# Design review: a minibinder against a LAGLIDADG homing endonuclease

The target was a homing endonuclease LAGLIDADG domain-containing protein from Bacillota.

Target sequence: MNEIEKSYIAGIIDGEGSIMLEKIHKNNYPSPVISVTSTTIELLEYLKATIGFGKITKKTNYNIEKHKNCYTFVVNYNNAINLLKDVYPYLIIKSKKLRAKMIIEEYKNLTPRNGRYSEELLKEKYYFYRRFREIK

Starting minibinder: NEKIEEFIEDLIMMAKFLLILIEEGKKGEKRHKEEQEGEVYDDEEFDKMIEEESELGKIHFKNLEELFLNKLKQFIEYLEKDGQ

Computed backbone of the complex, before any changes:
Amino acid sequence: MNEIEKSYIAGIIDGEGSIMLEKIHKNNYPSPVISVTSTTIELLEYLKATIGFGKITKKTNYNIEKHKNCYTFVVNYNNAINLLKDVYPYLIIKSKKLRAKMIIEEYKNLTPRNGRYSEELLKEKYYFYRRFREIK
Amino acid sequence: NEKIEEFIEDLIMMAKFLLILIEEGKKGEKRHKEEQEGEVYDDEEFDKMIEEESELGKIHFKNLEELFLNKLKQFIEYLEKDGQ
Repeated sequence: MNEIEKSYIAGIIDGEGSIMLEKIHKNNYPSPVISVTSTTIELLEYLKATIGFGKITKKTNYNIEKHKNCYTFVVNYNNAINLLKDVYPYLIIKSKKLRAKMIIEEYKNLTPRNGRYSEELLKEKYYFYRRFREIK
Repeated sequence: NEKIEEFIEDLIMMAKFLLILIEEGKKGEKRHKEEQEGEVYDDEEFDKMIEEESELGKIHFKNLEELFLNKLKQFIEYLEKDGQ
């Protein structure tokens, strides 16, 4: 991605996106997730094509007369971290910028791929999750 | 007793972490079902990534459970020895 694309995508994330630590499946532990929700699928198709990874899902609105169907673009795990590194310089909203910074700088150091934790690492990871969840 | 206070502090922290993971796991399972129902484009590479991270997550959770249980066992042993 070039700098114009990074800046534009940062604006979309600021306006319509969420930066989260969530479990995607019951067997996962909380991990980086970026989502963008829109009623306009063209926006999410642009994100998928330009970012090069991620998934688009549709949530059917059972009361179609009042609300349009919503679509969600989702990026997970390492792909989410890499996207955050690209857009971080252009994020404006302080809470989202702080969440992105914490994930970029701390998440992988606290999350060994082999899943082996010392008691000290477990404490550090717990307090990391608490700090992240306190960001409003 | 400072040692007892340290055990209790550690056990409470570990238990709170495990409860967060269990509760978030219930939410993740619900989202996953909804995403499968609403998939717009088939993405075999994305699905493979999710499955691989799911298997790693089992290992992470099991190891965290073992750390908690080991600490609890140490605490029980400490109390039994201290109560002589």

Every structure and binding outcome here was computed, not measured by experiment.

## 1. V40→L + L67→W

The starting binder was modified through V40→L + L67→W, and its predicted affinity fell. In the binder's loop, V40 had rested on target I56, T57 and K58, whereas leucine reached only Y71. On helix 2, W67 kept target L122 but traded Y117 for E119 and K123. Either larger side chain may have fitted poorly, and the starting design remained the parent.

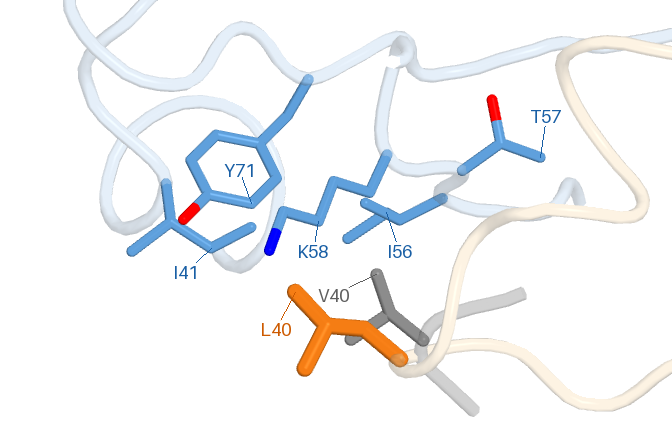
V40→L near target I56, T57, K58 and Y71, with the old side chain gray, the new one orange and target residues blue. Throughout, dashed lines are the polar contacts of just the one model drawn; some don't hold up in repeat predictions, and the text doesn't count them.

## 2. G25→E + L56→Y

G25→E + L56→Y gave a worse predicted binder. Position 25 on helix 1 only grazed the target before and after, while Y56 on helix 2 gained packing against target Y77. However, the binder shifted, and its losses included the salt bridge from D43 to target K48, which may have outweighed the new contact.

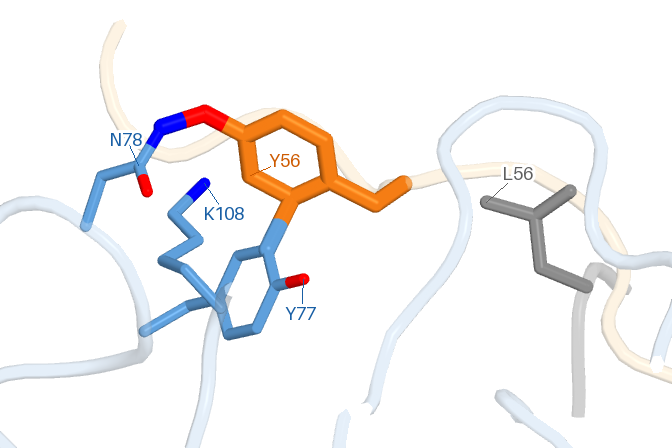
L56→Y near target Y77, N78 and K108, with the old binder laid onto the new pose.

## 3. D10→N + F46→Y

Computed against the parent, D10→N + F46→Y was flat for binding. On helix 1, N10 gave up a salt bridge to target K123 but also removed a negative charge beside target E119, effects that may have cancelled. On helix 2, Y46 still lay against target G54 and K55 and added a hydrogen bond to N76. Neither change was kept.

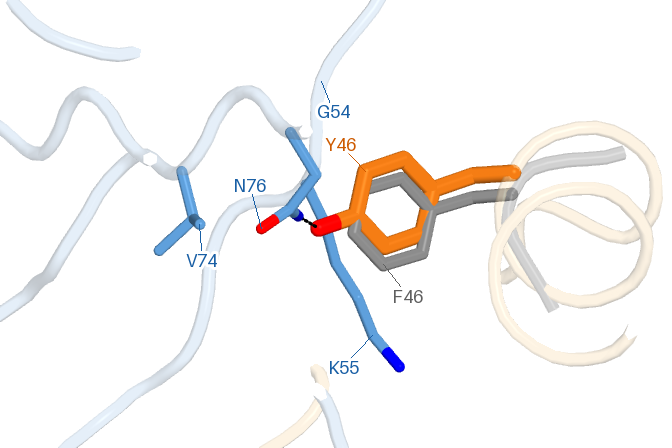
F46→Y beside target G54, K55, V74 and N76.

## 4. E53→M + S54→Y

When E53→M + S54→Y was introduced into the parent, predicted binding was greatly weakened. On helix 2, E53 had leaned on target Y77, and S54 had sat at the edge of target H25, N27 and N28. The design could not be placed reliably on the target, so no new contacts explain the loss.

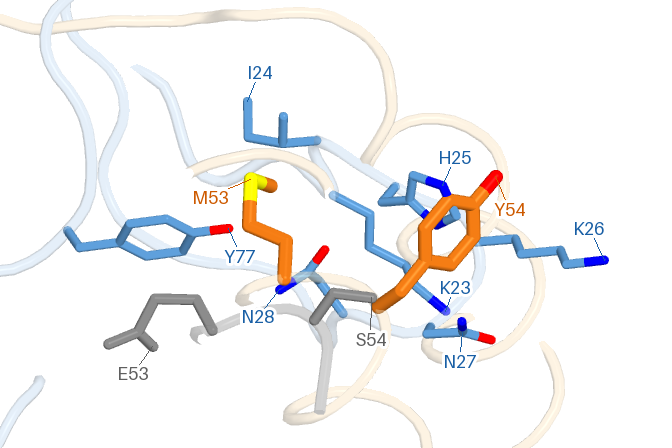
E53→M + S54→Y laid onto the parent's pose, near target H25, N27, N28 and Y77.

## 5. Y41→F

The binder's loop was modified through Y41→F, and modelled affinity held steady. Removing the hydroxyl cost a hydrogen bond to target E45, but the ring stayed on target I56 and also met I41. That bond therefore appeared dispensable when the ring still packed well. The parent retained tyrosine.

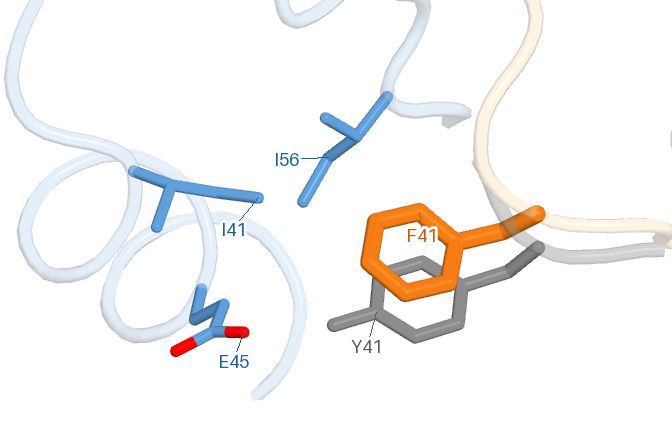
Y41→F among target I41, E45 and I56.

## 6. K16→D

K16→D made a better predicted binder. On helix 1, lysine had simply lain against target Y126. Aspartate kept that contact, hydrogen-bonded to Y126 and formed a salt bridge with target R130. A negative charge probably suited this arginine-bearing target helix better than a positive one, even though binder E24 lost its bridge to target R133. This design became the parent.

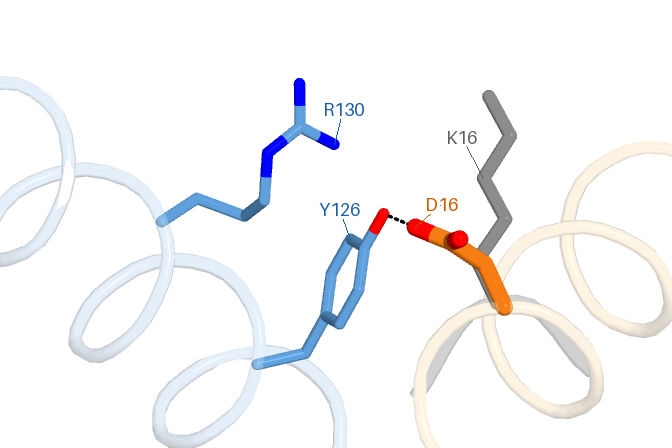
K16→D with target Y126 and R130.

## 7. E24→S + F46→W

Compared with the new parent, E24→S + F46→W was computed as negative for binding. The short S24 on helix 1 no longer packed against target K23. W46 added target V74 and N76 to its contacts with G54 and K55, but binder M49 and I50 came away from target Y77. Either the lost K23 contact or the indole's bulk could have been responsible.

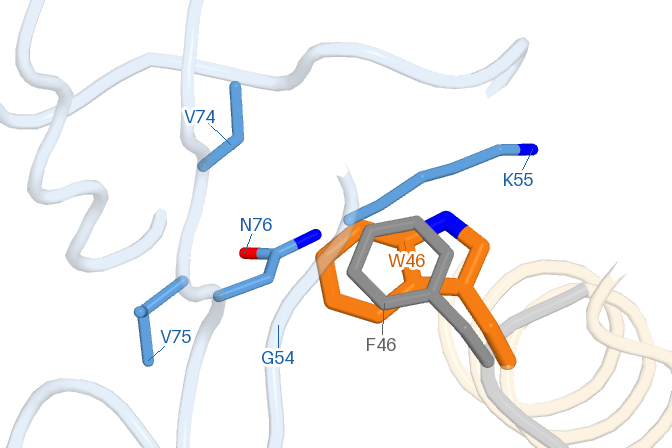
F46→W beside target G54, K55, V74 and N76.

## 8. D16→F + F61→S

With D16→F + F61→S introduced, predicted binding was weakened. F16 spread over target Y126, Y129 and R133 but could make neither the hydrogen bond to Y126 nor the salt bridge to R130. On helix 2, S61 lost the phenylalanine's contact with target N28, and the binder shifted. This fitted a preference for aspartate at 16, though the second change clouded the comparison.

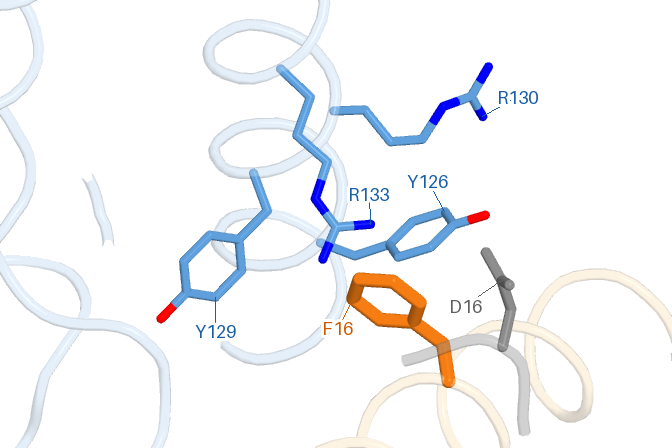
D16→F near target Y126, Y129, R130 and R133.

## 9. I20→M + D47→P

The parent was altered through I20→M + D47→P, and its expected affinity dropped. On helix 1, M20 extended beyond target Y129 to Y126, R130 and R133, while binder D16 lost its salt bridge to R130. P47 removed another, to target K55, and may have strained helix 2. New salt bridges from binder E34 and E39 evidently did not compensate.

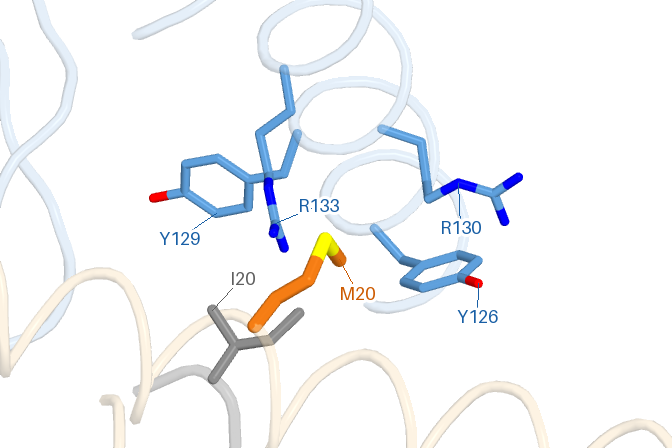
I20→M near target Y126, Y129, R130 and R133.

## 10. H32→Y + E35→I

H32→Y + E35→I, both on helix 1, yielded a better binder in the prediction. Y32 gave up the histidine's hydrogen bond to target H25, but packed against I24 and H25 and made a main-chain hydrogen bond with I24. Where E35 had touched target T57, I35 lay against K55 and hydrogen-bonded to T57 through its backbone. The pair may have seated this end of the helix more snugly, and both changes were carried forward.

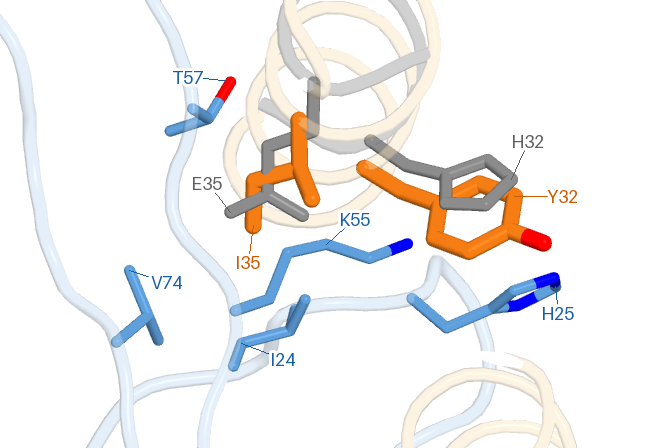
H32→Y + E35→I with target I24, H25, K55 and T57.

## 11. R31→P + L64→R

Computed against that parent, R31→P + L64→R was strongly negative for binding. R31 had made a salt bridge with target E22 and a hydrogen bond to the K23 backbone. Proline made neither and may have distorted helix 1. On helix 2, R64 exchanged hydrophobic contact with target L122 for Y29 and the N27 backbone. Either change could account for the loss.

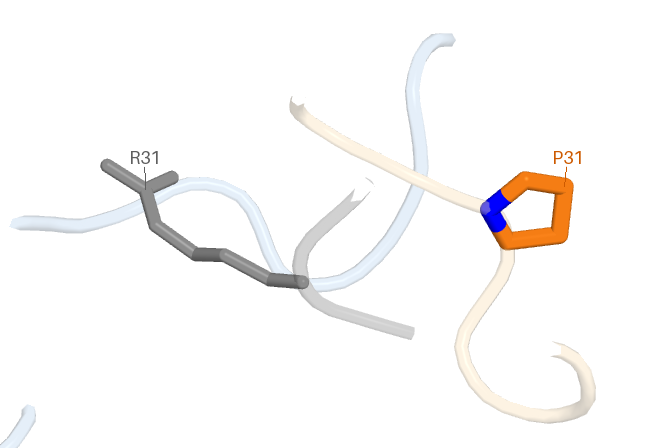
R31→P, with the old binder laid onto the new pose and no target residue close enough to draw.

## 12. Y41→W + K58→F

When Y41→W + K58→F entered the parent, modelled binding was sharply weakened. W41 lost target E45 and settled against I41, I56 and T57, while F58 on helix 2 preserved the lysine's contacts with target N27. Hydrogen bonds from binder G38 to target K58 and from binder R31 to target K23 disappeared. Since phenylalanine had been tolerated at 41, tryptophan's size seemed a likelier cause than the missing E45 bond, although F58 could not be excluded.

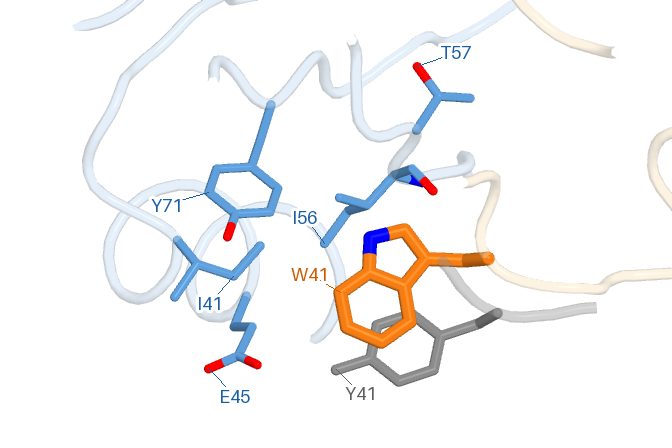
Y41→W among target I41, E45, I56 and T57.

## 13. V40→Q

The loop was modified through V40→Q alone, and predicted affinity fell. Valine had paired its backbone with target I56 and packed against I56, T57 and Y71. Glutamine held only I56, and the neighbouring links from binder G38 to target K58 and from binder E39 to target K55 broke. A compact, β-branched side chain probably helped align the loop with the target strand.

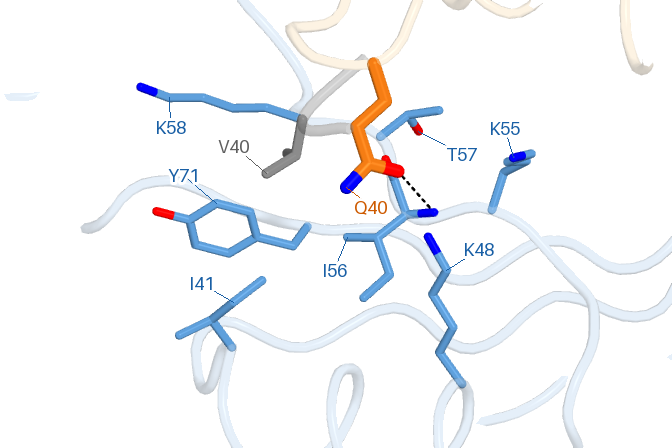
V40→Q near target K55, I56, T57, K58 and Y71.

## 14. E34→L + I50→S

E34→L + I50→S produced a poorer predicted binder. Position 34 on helix 1 had little contact with the target in either form. On helix 2, S50 kept target H25 but lost I24, and it hydrogen-bonded to target N76 while binder E53 ceased to. A polar group may have suited this spot poorly, but its effect was not isolated.

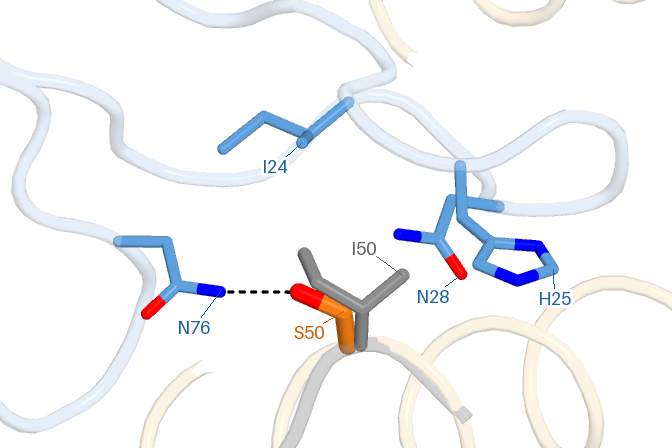
I50→S near target I24, H25, N28 and N76.

## 15. F17→W + S54→H

Set against the parent, F17→W + S54→H was computed as positive for binding. On helix 1, W17 retained target Y29, L122 and Y126 and swapped K125 for Y129, a largely aromatic setting suited to an indole. Serine at 54 had hydrogen-bonded to target H25 and N28; histidine lay along H25, K26 and N27 and bonded to both the backbone and side chain of N27. Either change may have driven the gain, and both passed into the parent.

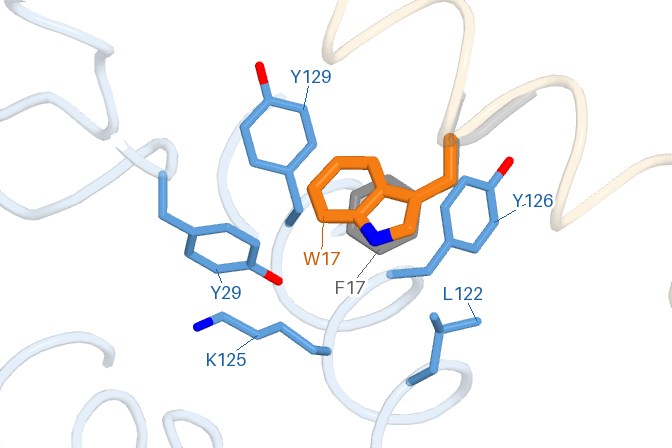
F17→W among target Y29, L122, K125, Y126 and Y129.

## 16. I59→L + K71→V

Once I59→L + K71→V was introduced on helix 2, predicted binding was greatly weakened. I59 had rested on target G115, and K71 had formed a salt bridge with target E119, which valine cannot make. No dependable model of the complex emerged, so the cause remained uncertain.

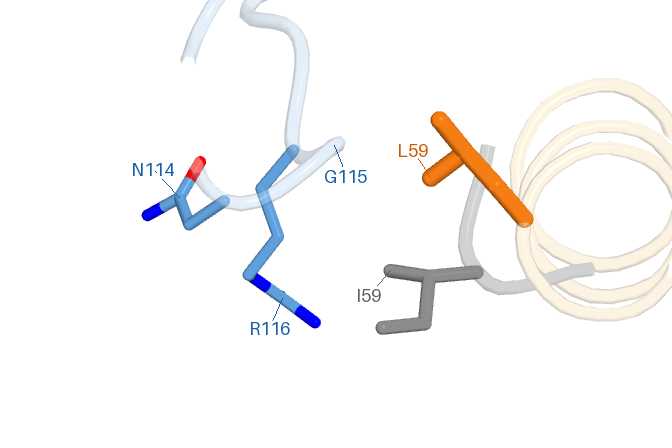
I59→L laid onto the parent's pose, near target N114, G115 and R116.

## 17. K71→Y

The binder was changed only through K71→Y, and its computed affinity fell steeply. Tyrosine touched and hydrogen-bonded to target E119, but the salt bridge was gone. Binder M14 also left E119, and more distant contacts with target K23 and I24 were lost. This isolated change suggested that positive charge mattered at 71, in keeping with design 16.

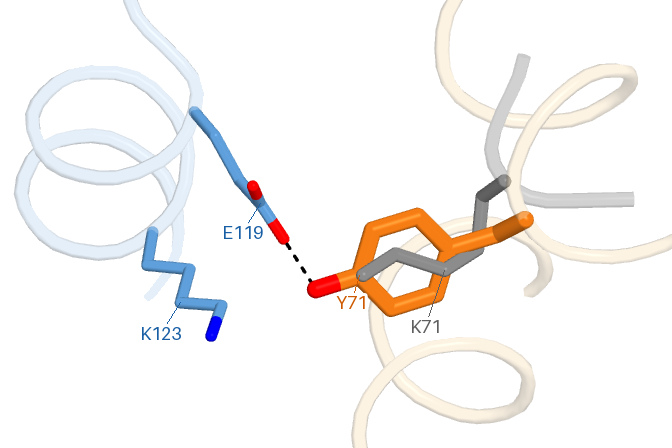
K71→Y with target E119 and K123.

## 18. Y32→F + V40→N

Y32→F + V40→N gave a worse binder in the model. F32 reproduced the tyrosine's contacts with target I24 and H25. N40, however, lost target I56, T57 and Y71, and binder G38 no longer paired with the backbone of target K58. The contacts pointed to position 40, as in design 13.

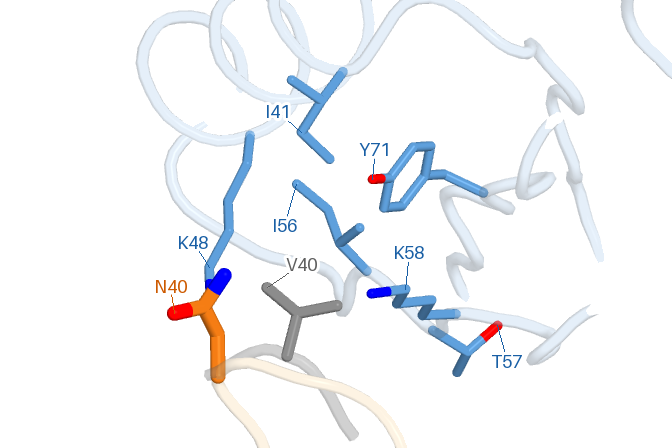
V40→N near target K48, I56, T57, K58 and Y71.

## 19. I50→A + H60→F

Computed against the parent, I50→A + H60→F left binding essentially unchanged. A50 largely withdrew from target I24 and H25, while F60, also on helix 2, lay against target Y29 and Y117 as histidine had. Either the packing at 50 mattered little or the changes offset each other. Neither was kept.

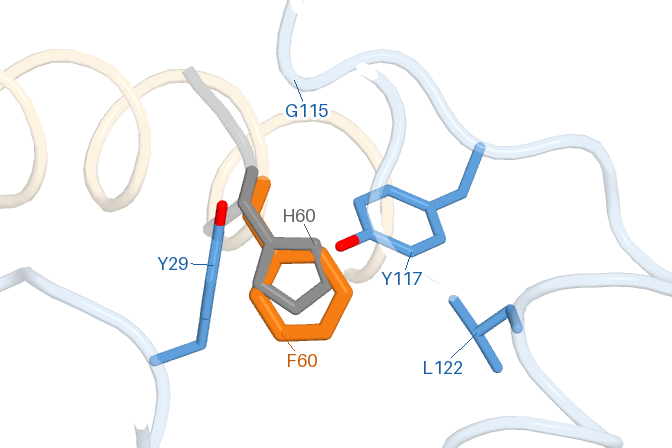
H60→F near target Y29, G115, Y117 and L122.

## The final design and what the target favored

Design 15 was the best overall, carrying K16→D + F17→W + H32→Y + E35→I + S54→H. It was predicted to bind far better than the start, with a confidently modelled interface.

Final sequence: NEKIEEFIEDLIMMADWLLILIEEGKKGEKRYKEIQEGEVYDDEEFDKMIEEEHELGKIHFKNLEELFLNKLKQFIEYLEKDGQ

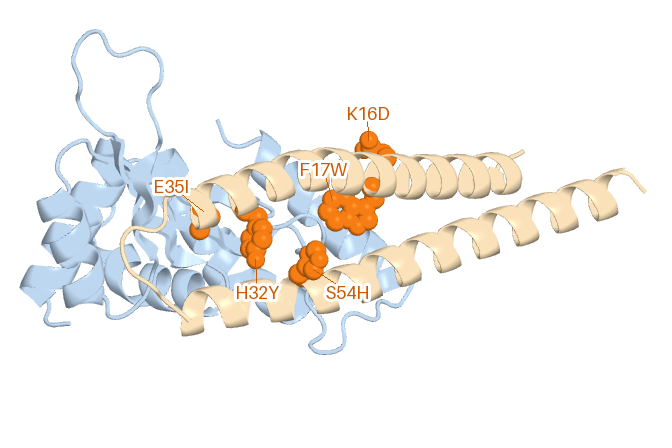
The whole final complex, with the target pale blue, the binder pale orange and side chains that differ from the start as orange spheres.

Along the target helix running from E119 to R133, the predictions favored complementary charges flanking hydrophobic packing. Single changes supported aspartate at binder position 16, facing target R130, and lysine at 71, facing target E119. Between them, binder M13, M14, W17, L64 and L67 covered the surface around target L122 and Y126.

At the target strand from K55 to K58, the predictions favored backbone pairing with the binder's loop, with valine at 40 and tyrosine or phenylalanine at 41. Against target E22 to N27, the best design placed arginine at 31, an aromatic ring at 32 and a hydrogen-bonding histidine at 54. Binder Y32 with I35, and W17 with H54, were supported only as pairs.

The predictions argued most clearly against neutral replacements for binder K71 and longer or polar ones for V40. Paired changes also cautioned against proline at helical positions 31 and 47 and tryptophan at 41, 46 or 67. Extra packing tended not to improve predicted binding when existing salt bridges were lost with it.